User: A phenylalanine juts from a helix of the target, a GIY-YIG domain-containing protein from the Terrabacteria group. The binder facing it is a nanobody, numbered sequentially.

Target: MNDQVRRKELRAQYKQTHPEAGVYRIINHENSKVLLSSSPNLASVRNRLAFAKSTNSPGALDQRLRDDIRRFGIDAFSLEILEVLETKPEMTPAEIRDDLAVLEELWRERQDPLLLY

Starting binder: QVQLQESGGGLVQAGGSLRLSCTASGRVDDIEVMGWFRQAPGKEREFVATVVPEDGDADYADSVKGRFTISRDNAKNTVYLQMNSLKPEDTAVYYCAALSEDYDDEDVLSYYWGQGTQVTVSS

Folding the sequences together gives this model.
């Protein structure tokens, strides 16, 4: 097996066992409002938005967005990753969520509160 | 790696009721959203209802609010669609869908469809 193929395989295995955690926002481009949140699995957030867009099903997304999704359409919304949480393999899910809550609050302080969902 | 099996479709008169079921099998621990969609002849598939299994949060298309109720039984990995006050306009093939948590490929959507169950509402 050549080094490039093996390196790609190892990277894929790492992604499967170590999902990226982080802080993100979902932006409504029609009114500039944002939903700020965090997730231990950013790929899940991407997949939920893709599902909602593909199937026109607002219920795949946070309740706070649903009225504006119906009003402006799902295509008005996009995902922005603000920060990936640096994690270690030995961290528990609870420790990851605690760290995410801290990072999320720091990012919330930077947002215009009138534009938060 | 999730298989979905719908049941409960059939023929019913307008004003009647039906209950659809969708049972998931395979890698069911990672299911994040389940829902119902429908496709009438000559139309595109449309959203009907979704539920988040973890907390029971549900959402509905405006055309079915107040008439349809989605619910779940997490022990059986099953969601139900209770359809009341049925109208001829509800005639369609109803499909179950499930979104699973998947890390394999950013470009591949991680959701699955059942084969559908026919609902026919006669006037």
């Amino acid at each position: 097996m050549n080094d490039q193929v093996r390196r790609k395989e190892l990277r894929a295995q790492y992604k499967q066992t170590h999902p990226e955690a982080g802080v993100y926002r979902i932006i409504n481009h029609e009114n500039s409002k944002v939903l700020l949140s965090s997730s231990p699995n950013l790929a899940s957030v991407r997949n939920r938005l893709a599902f909602a867009k593909s199937t026109n099903s607002p219920g795949a997304l946070d309740q706070r967005l649903r009225d504006d999704i119906r009003r402006f359409g799902i295509d008005a919304f996009s995902l922005e990753i603000l920060e990936v949480l640096e994690t270690k393999p030995e961290m528990t899910p609870a420790e990851i969520r605690d760290d995410l809550a801290v990072l999320e609050e720091l990012w919330r302080e930077r947002q215009d509160p009138l534009l938060l969902y | 790696q999730v298989q979905l099996q719908e049941s409960g479709g059939g023929l019913v008169q307008a004003g009647g009721s039906l209950r659809l079921s969708c049972t998931a099998s395979g890698r069911v621990d990672d299911i994040e959203v389940m829902g119902w969609f429908r496709q009438a002849p000559g139309k595109e598939r449309e959203f009907v209802a979704t539920v988040v299994p973890e907390d029971g949060d549900a959402d509905y298309a405006d055309s079915v609010k107040g008439r349809f109720t989605i619910s779940r039984d997490n022990a059986k990995n099953t969601v139900y669609l209770q359809m009341n006050s049925l109208k001829p306009e509800d005639t369609a093939v109803y499909y179950c869908a499930a979104l699973s948590e998947d890390y394999d490929d950013e470009d591949v959507l991680s959701y699955y469809w059942g084969q559908g169950t026919q609902v026919t509402v006669s006037s």

Suppose the binder carries D59->S, D104->S and V108->D. D59 pairs with target R70, hydrogen-bonds to G59's backbone and touches R66; the others lack steady contacts. Is it predicted to be a poorer binder?

Advisor: Every structure and outcome here is computed, not measured. Yes, far poorer, so the start remains the incumbent. S104 reaches target K15 and D108 pairs with K8, but S59 only grazes G59 and R66. Losing the charge beside target R70 may outweigh the gains.

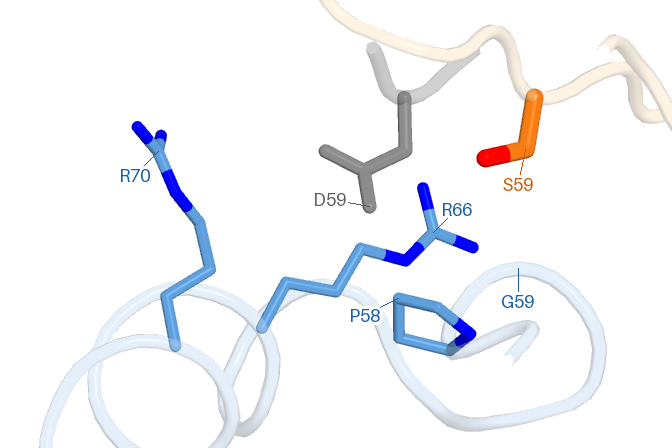
D59->S near target G59, R66 and R70, with the old side chain gray, the new orange and target residues blue. Here and below, any dashes link polar atoms that lie close in one sampled model; the description keeps to bonds found in a majority of the models.

User: Assume L99->I, E101->Y and Y111->R. L99 rests against target N47, R48 and F51, E101 bonds to N41, and Y111 meets F51 and S54. Is binding predicted to drop?

Advisor: Yes, sharply. No reliable pose emerges, so contacts cannot identify the cause.

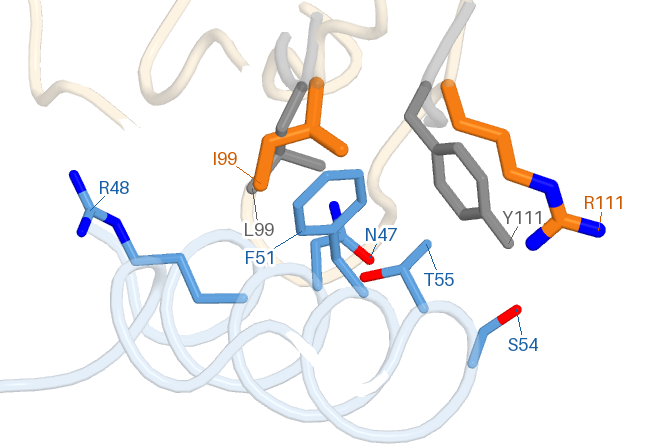
L99->I and Y111->R overlaid on the earlier pose, near target R48, F51 and S54.

User: Up, down or flat for D59->P, D102->N and Y103->P? D59 holds target R70, D102's backbone bonds to N47, and Y103 lies along K15, Q16, P19 and N41.

Advisor: Far down in the prediction, with placement uncertain. Two prolines could distort the loops, and an acid facing the target's arginines is gone.

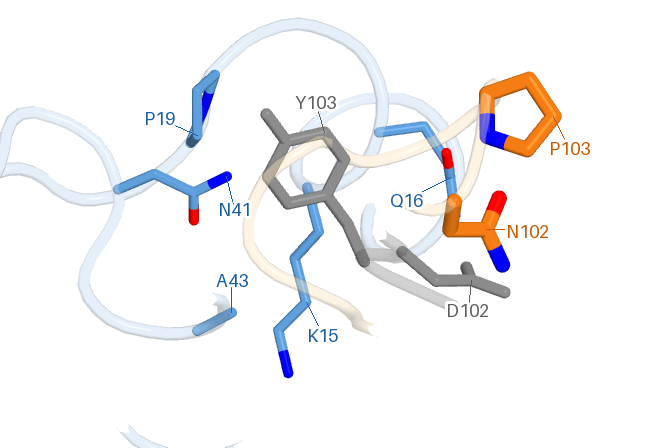
Y103->P and D102->N overlaid on the earlier pose, near target Q16, P19 and N41.

User: Compare D102->P, Y103->R and D104->Y with the incumbent. These CDR3 residues touch target N47, the Q16 and N41 region, and nothing steady, respectively. Which is predicted to bind more tightly?

Advisor: The variant, which becomes the incumbent. P102 settles against target A43 and S44, and Y104 meets Q16, which R103 only brushes. Proline may stiffen the loop, but no substitution earns individual credit.

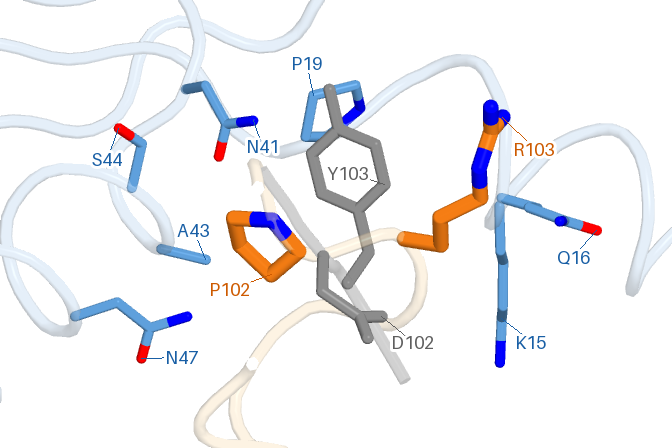
Y103->R and D102->P near target Q16, A43 and S44.

User: T50 in CDR2 skims target S57, G59 and A60. After T50->S, is the binder predicted to attach better?

Advisor: No, much less well. S50 grazes only target G59. Such light contacts hardly explain the loss; threonine's methyl may support the binder's own surface.

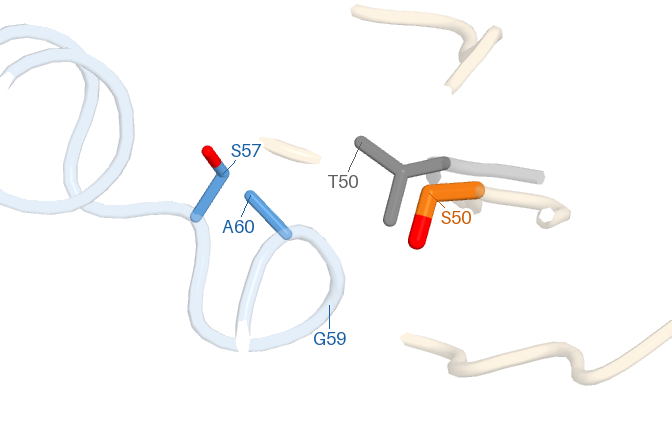
T50->S near target S57, G59 and A60.

User: Suppose D57->P, D59->E and L109->F. The aspartates engage target Q63, R66 and R70, while L109 touches N47 and A50. Is a poorer binder expected?

Advisor: Yes, far poorer. P57 keeps only target Q63, F109 only A50, and E59 pairs with R66 instead of R70. One acid probably cannot replace two.

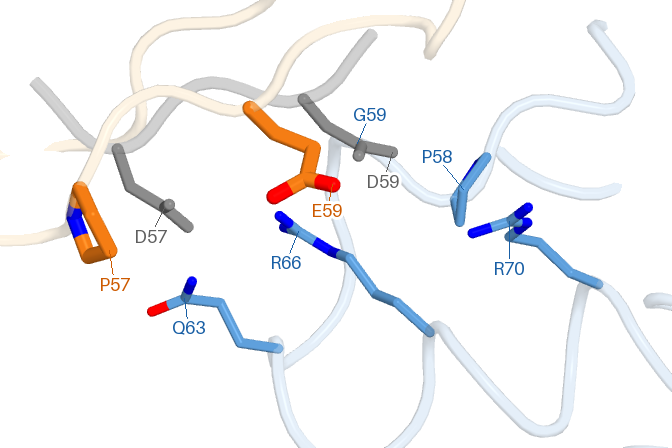
D59->E and D57->P near target Q63, R66 and R70.

User: Assume L99->Y, at the CDR3 position against target N47, R48 and F51. Is binding predicted to drop?

Advisor: Yes, steeply. Y99 keeps those neighbors and bonds to target S44's backbone, but binder E32 loses S44 and D57 loses Q63. The larger ring seems to displace other contacts.

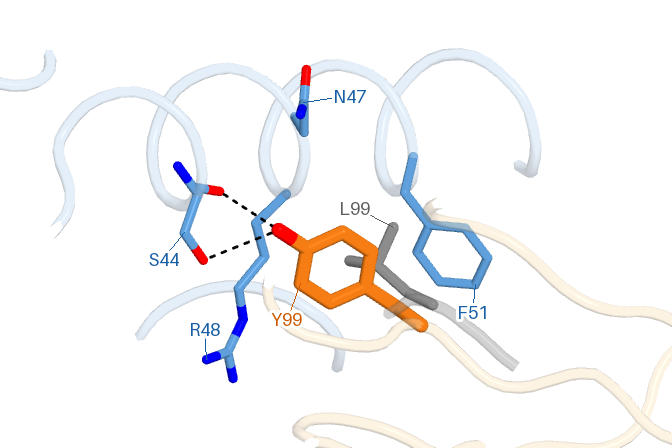
L99->Y near target S44, R48 and F51.

User: Up, down or flat for Y104->V, S110->L and Y111->F? Y104 touches target Q16, S110 brushes N47, and Y111 meets F51 and hydrogen-bonds to S54.

Advisor: Predicted flat, so the incumbent stays. V104 spans target Q16 through P19, L110 still brushes N47, and F111 retains F51. The bond to S54 looks dispensable.

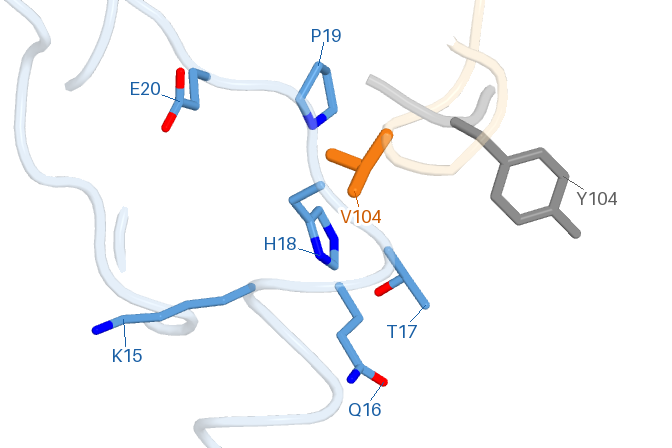
Y104->V near target Q16, T17, H18 and P19.

User: Compare E32->R, V33->H and Y104->R with the incumbent. E32 bonds to target S44, V33 touches A60, and Y104 touches Q16. Which is modelled as tighter?

Advisor: The incumbent, by far; the variant has no trustworthy pose. Positive charge in CDR1 near target R48 is one possible cause.

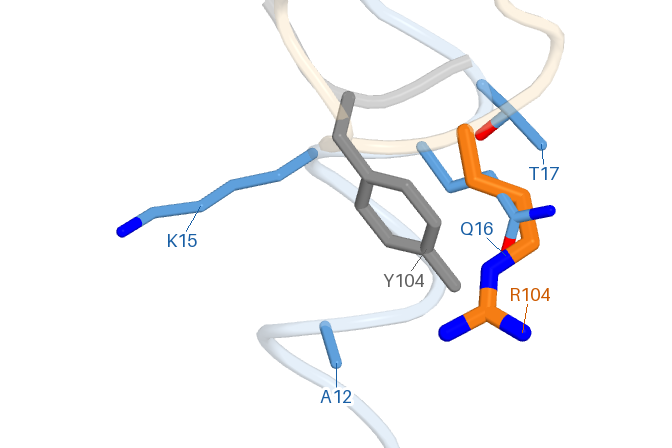
Y104->R overlaid on the earlier pose, near target K15, Q16 and T17.

User: Y111 lies against target F51 and bonds to S54. After Y111->E, is the binder predicted to attach better?

Advisor: Yes, and this becomes the incumbent. E111 keeps target F51 without the S54 bond. Contacts don't explain the gain, though negative charge may suit this arginine-rich surface.

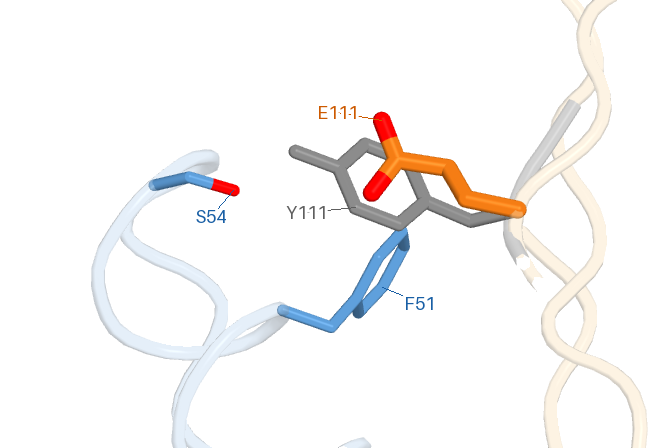
Y111->E near target F51 and S54.

User: Suppose V108->T, where valine has no lasting target contact. Is a poorer binder expected?

Advisor: No, about as good, and the incumbent stays. T108 also remains clear of the target, which likely makes this similarly sized replacement harmless.

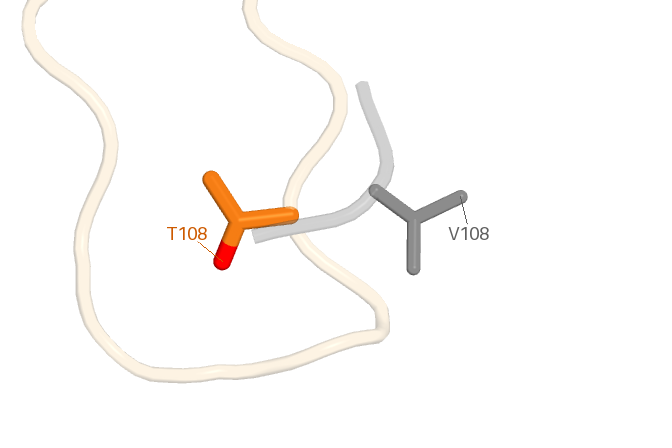
V108->T with the old binder overlaid on the new pose and no target residue close enough to draw.

User: Assume L99->Q, with leucine now resting on target R48 and F51. Is binding predicted to drop?

Advisor: Yes. Q99 keeps both and adds target N47, while binder F47 loses N56. A polar amide probably suits F51's ring less than leucine does.

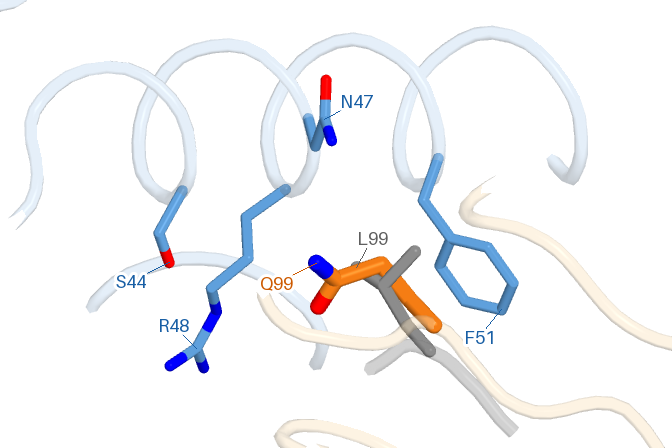
L99->Q near target N47, R48 and F51.

User: Up, down or flat for V52->L, Y104->S and E106->T? V52 skims target R48 and G59, Y104 now only grazes Q16, T17 and P19, and E106 has no steady partner.

Advisor: Flat in the prediction, leaving the incumbent in place. L52 additionally brushes target R66, S104 meets T17, and T106 stays free. These positions seem peripheral.

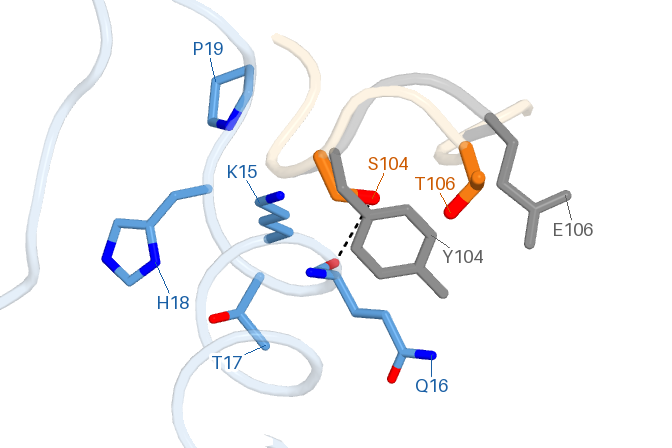
Y104->S and E106->T near target Q16, T17 and P19.

User: Compare L99->E with the incumbent, whose leucine contacts target R48 and F51. Which is predicted to bind more tightly?

Advisor: The incumbent. E99 touches target N47, R48 and F51 but forms no salt bridge. Burying an unpaired charge is probably costly.

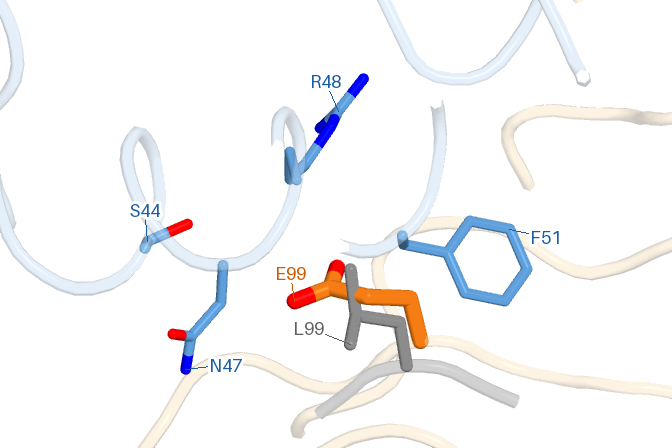
L99->E near target N47, R48 and F51.

User: L99 meets target R48 and F51, S100 skims N47, and S110 hydrogen-bonds to it. After L99->F, S100->Y and S110->R, is the binder predicted to attach better?

Advisor: No, far less well. F99 adds target N47, but Y100 finds no steady partner, R110 loses the hydrogen bond, and P102 loses its backbone bond to N41. Combined bulk may shift CDR3.

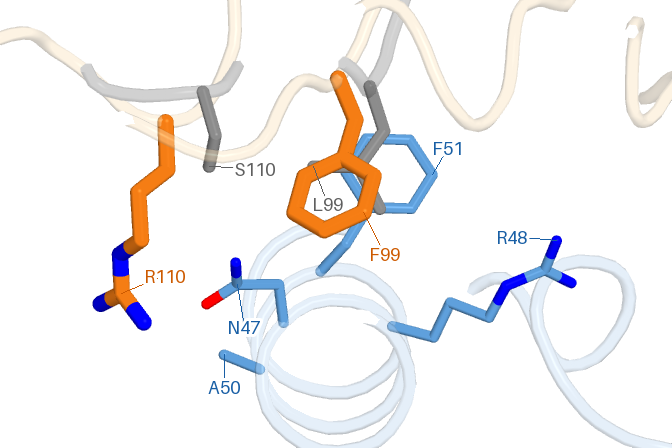
L99->F and S110->R near target N47, R48 and F51.

User: Suppose V52->Y, D57->T and D59->M. V52 grazes target R48 and G59, and the aspartates pair with R66 and R70. Is a poorer binder expected?

Advisor: Yes, far poorer, with no dependable pose. Removing both acids plausibly leaves the target's arginines unpartnered, though tyrosine's bulk could contribute.

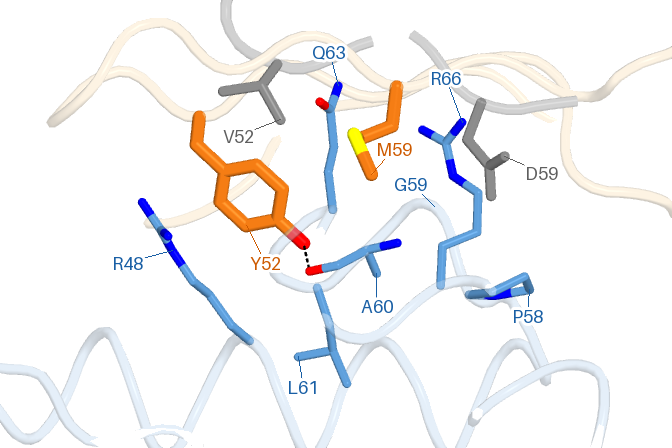
D59->M and V52->Y overlaid on the earlier pose, near target R48, G59 and R66.

User: Assume D57->G, A97->N and Y104->I. D57 engages target Q63 and R66, A97 brushes F51, and Y104 skims Q16, T17 and P19. Is binding predicted to drop?

Advisor: Yes, greatly. N97 presses against target F51 and I104 against Q16, H18 and P19, but G57 has no steady contact and binder D59 loses its bond to target G59. A weakened CDR2 grip may be responsible.

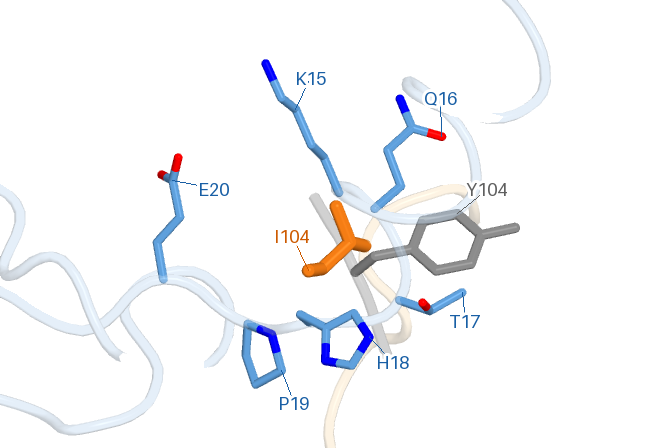
Y104->I near target Q16, H18 and P19.

User: Which design comes out best, and what does this target want?

Advisor: The one carrying D102->P, Y103->R, D104->Y and Y111->E, predicted to bind far better than the start, with a confidently modelled interface.

Final binder: QVQLQESGGGLVQAGGSLRLSCTASGRVDDIEVMGWFRQAPGKEREFVATVVPEDGDADYADSVKGRFTISRDNAKNTVYLQMNSLKPEDTAVYYCAALSEPRYDEDVLSEYWGQGTQVTVSS

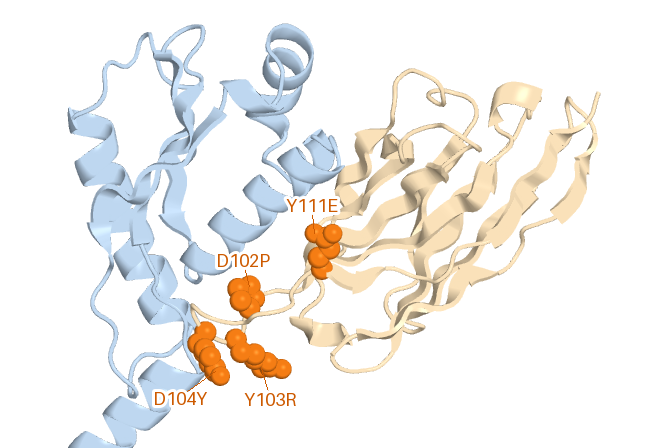
The final complex, target pale blue and binder pale orange, with side chains differing from the start as orange spheres.

The predictions favor a medium-sized nonpolar side chain, leucine, at binder position 99 against target R48 and F51, with glutamate at 111 beside F51. Framework F37, F47 and W113 cover target F51 and T55 through P58. Aspartates at binder 57 and 59 complement target R66 and R70, although neither is tested alone. Threonine is preferred to serine at 50, and P102, R103 and Y104 are favored as a set.

Binder positions 104, 106 and 108 appear tolerant. The predictions argue against aromatic or polar residues at 99, removing the CDR2 acids, and gaining peripheral contacts at the expense of central ones.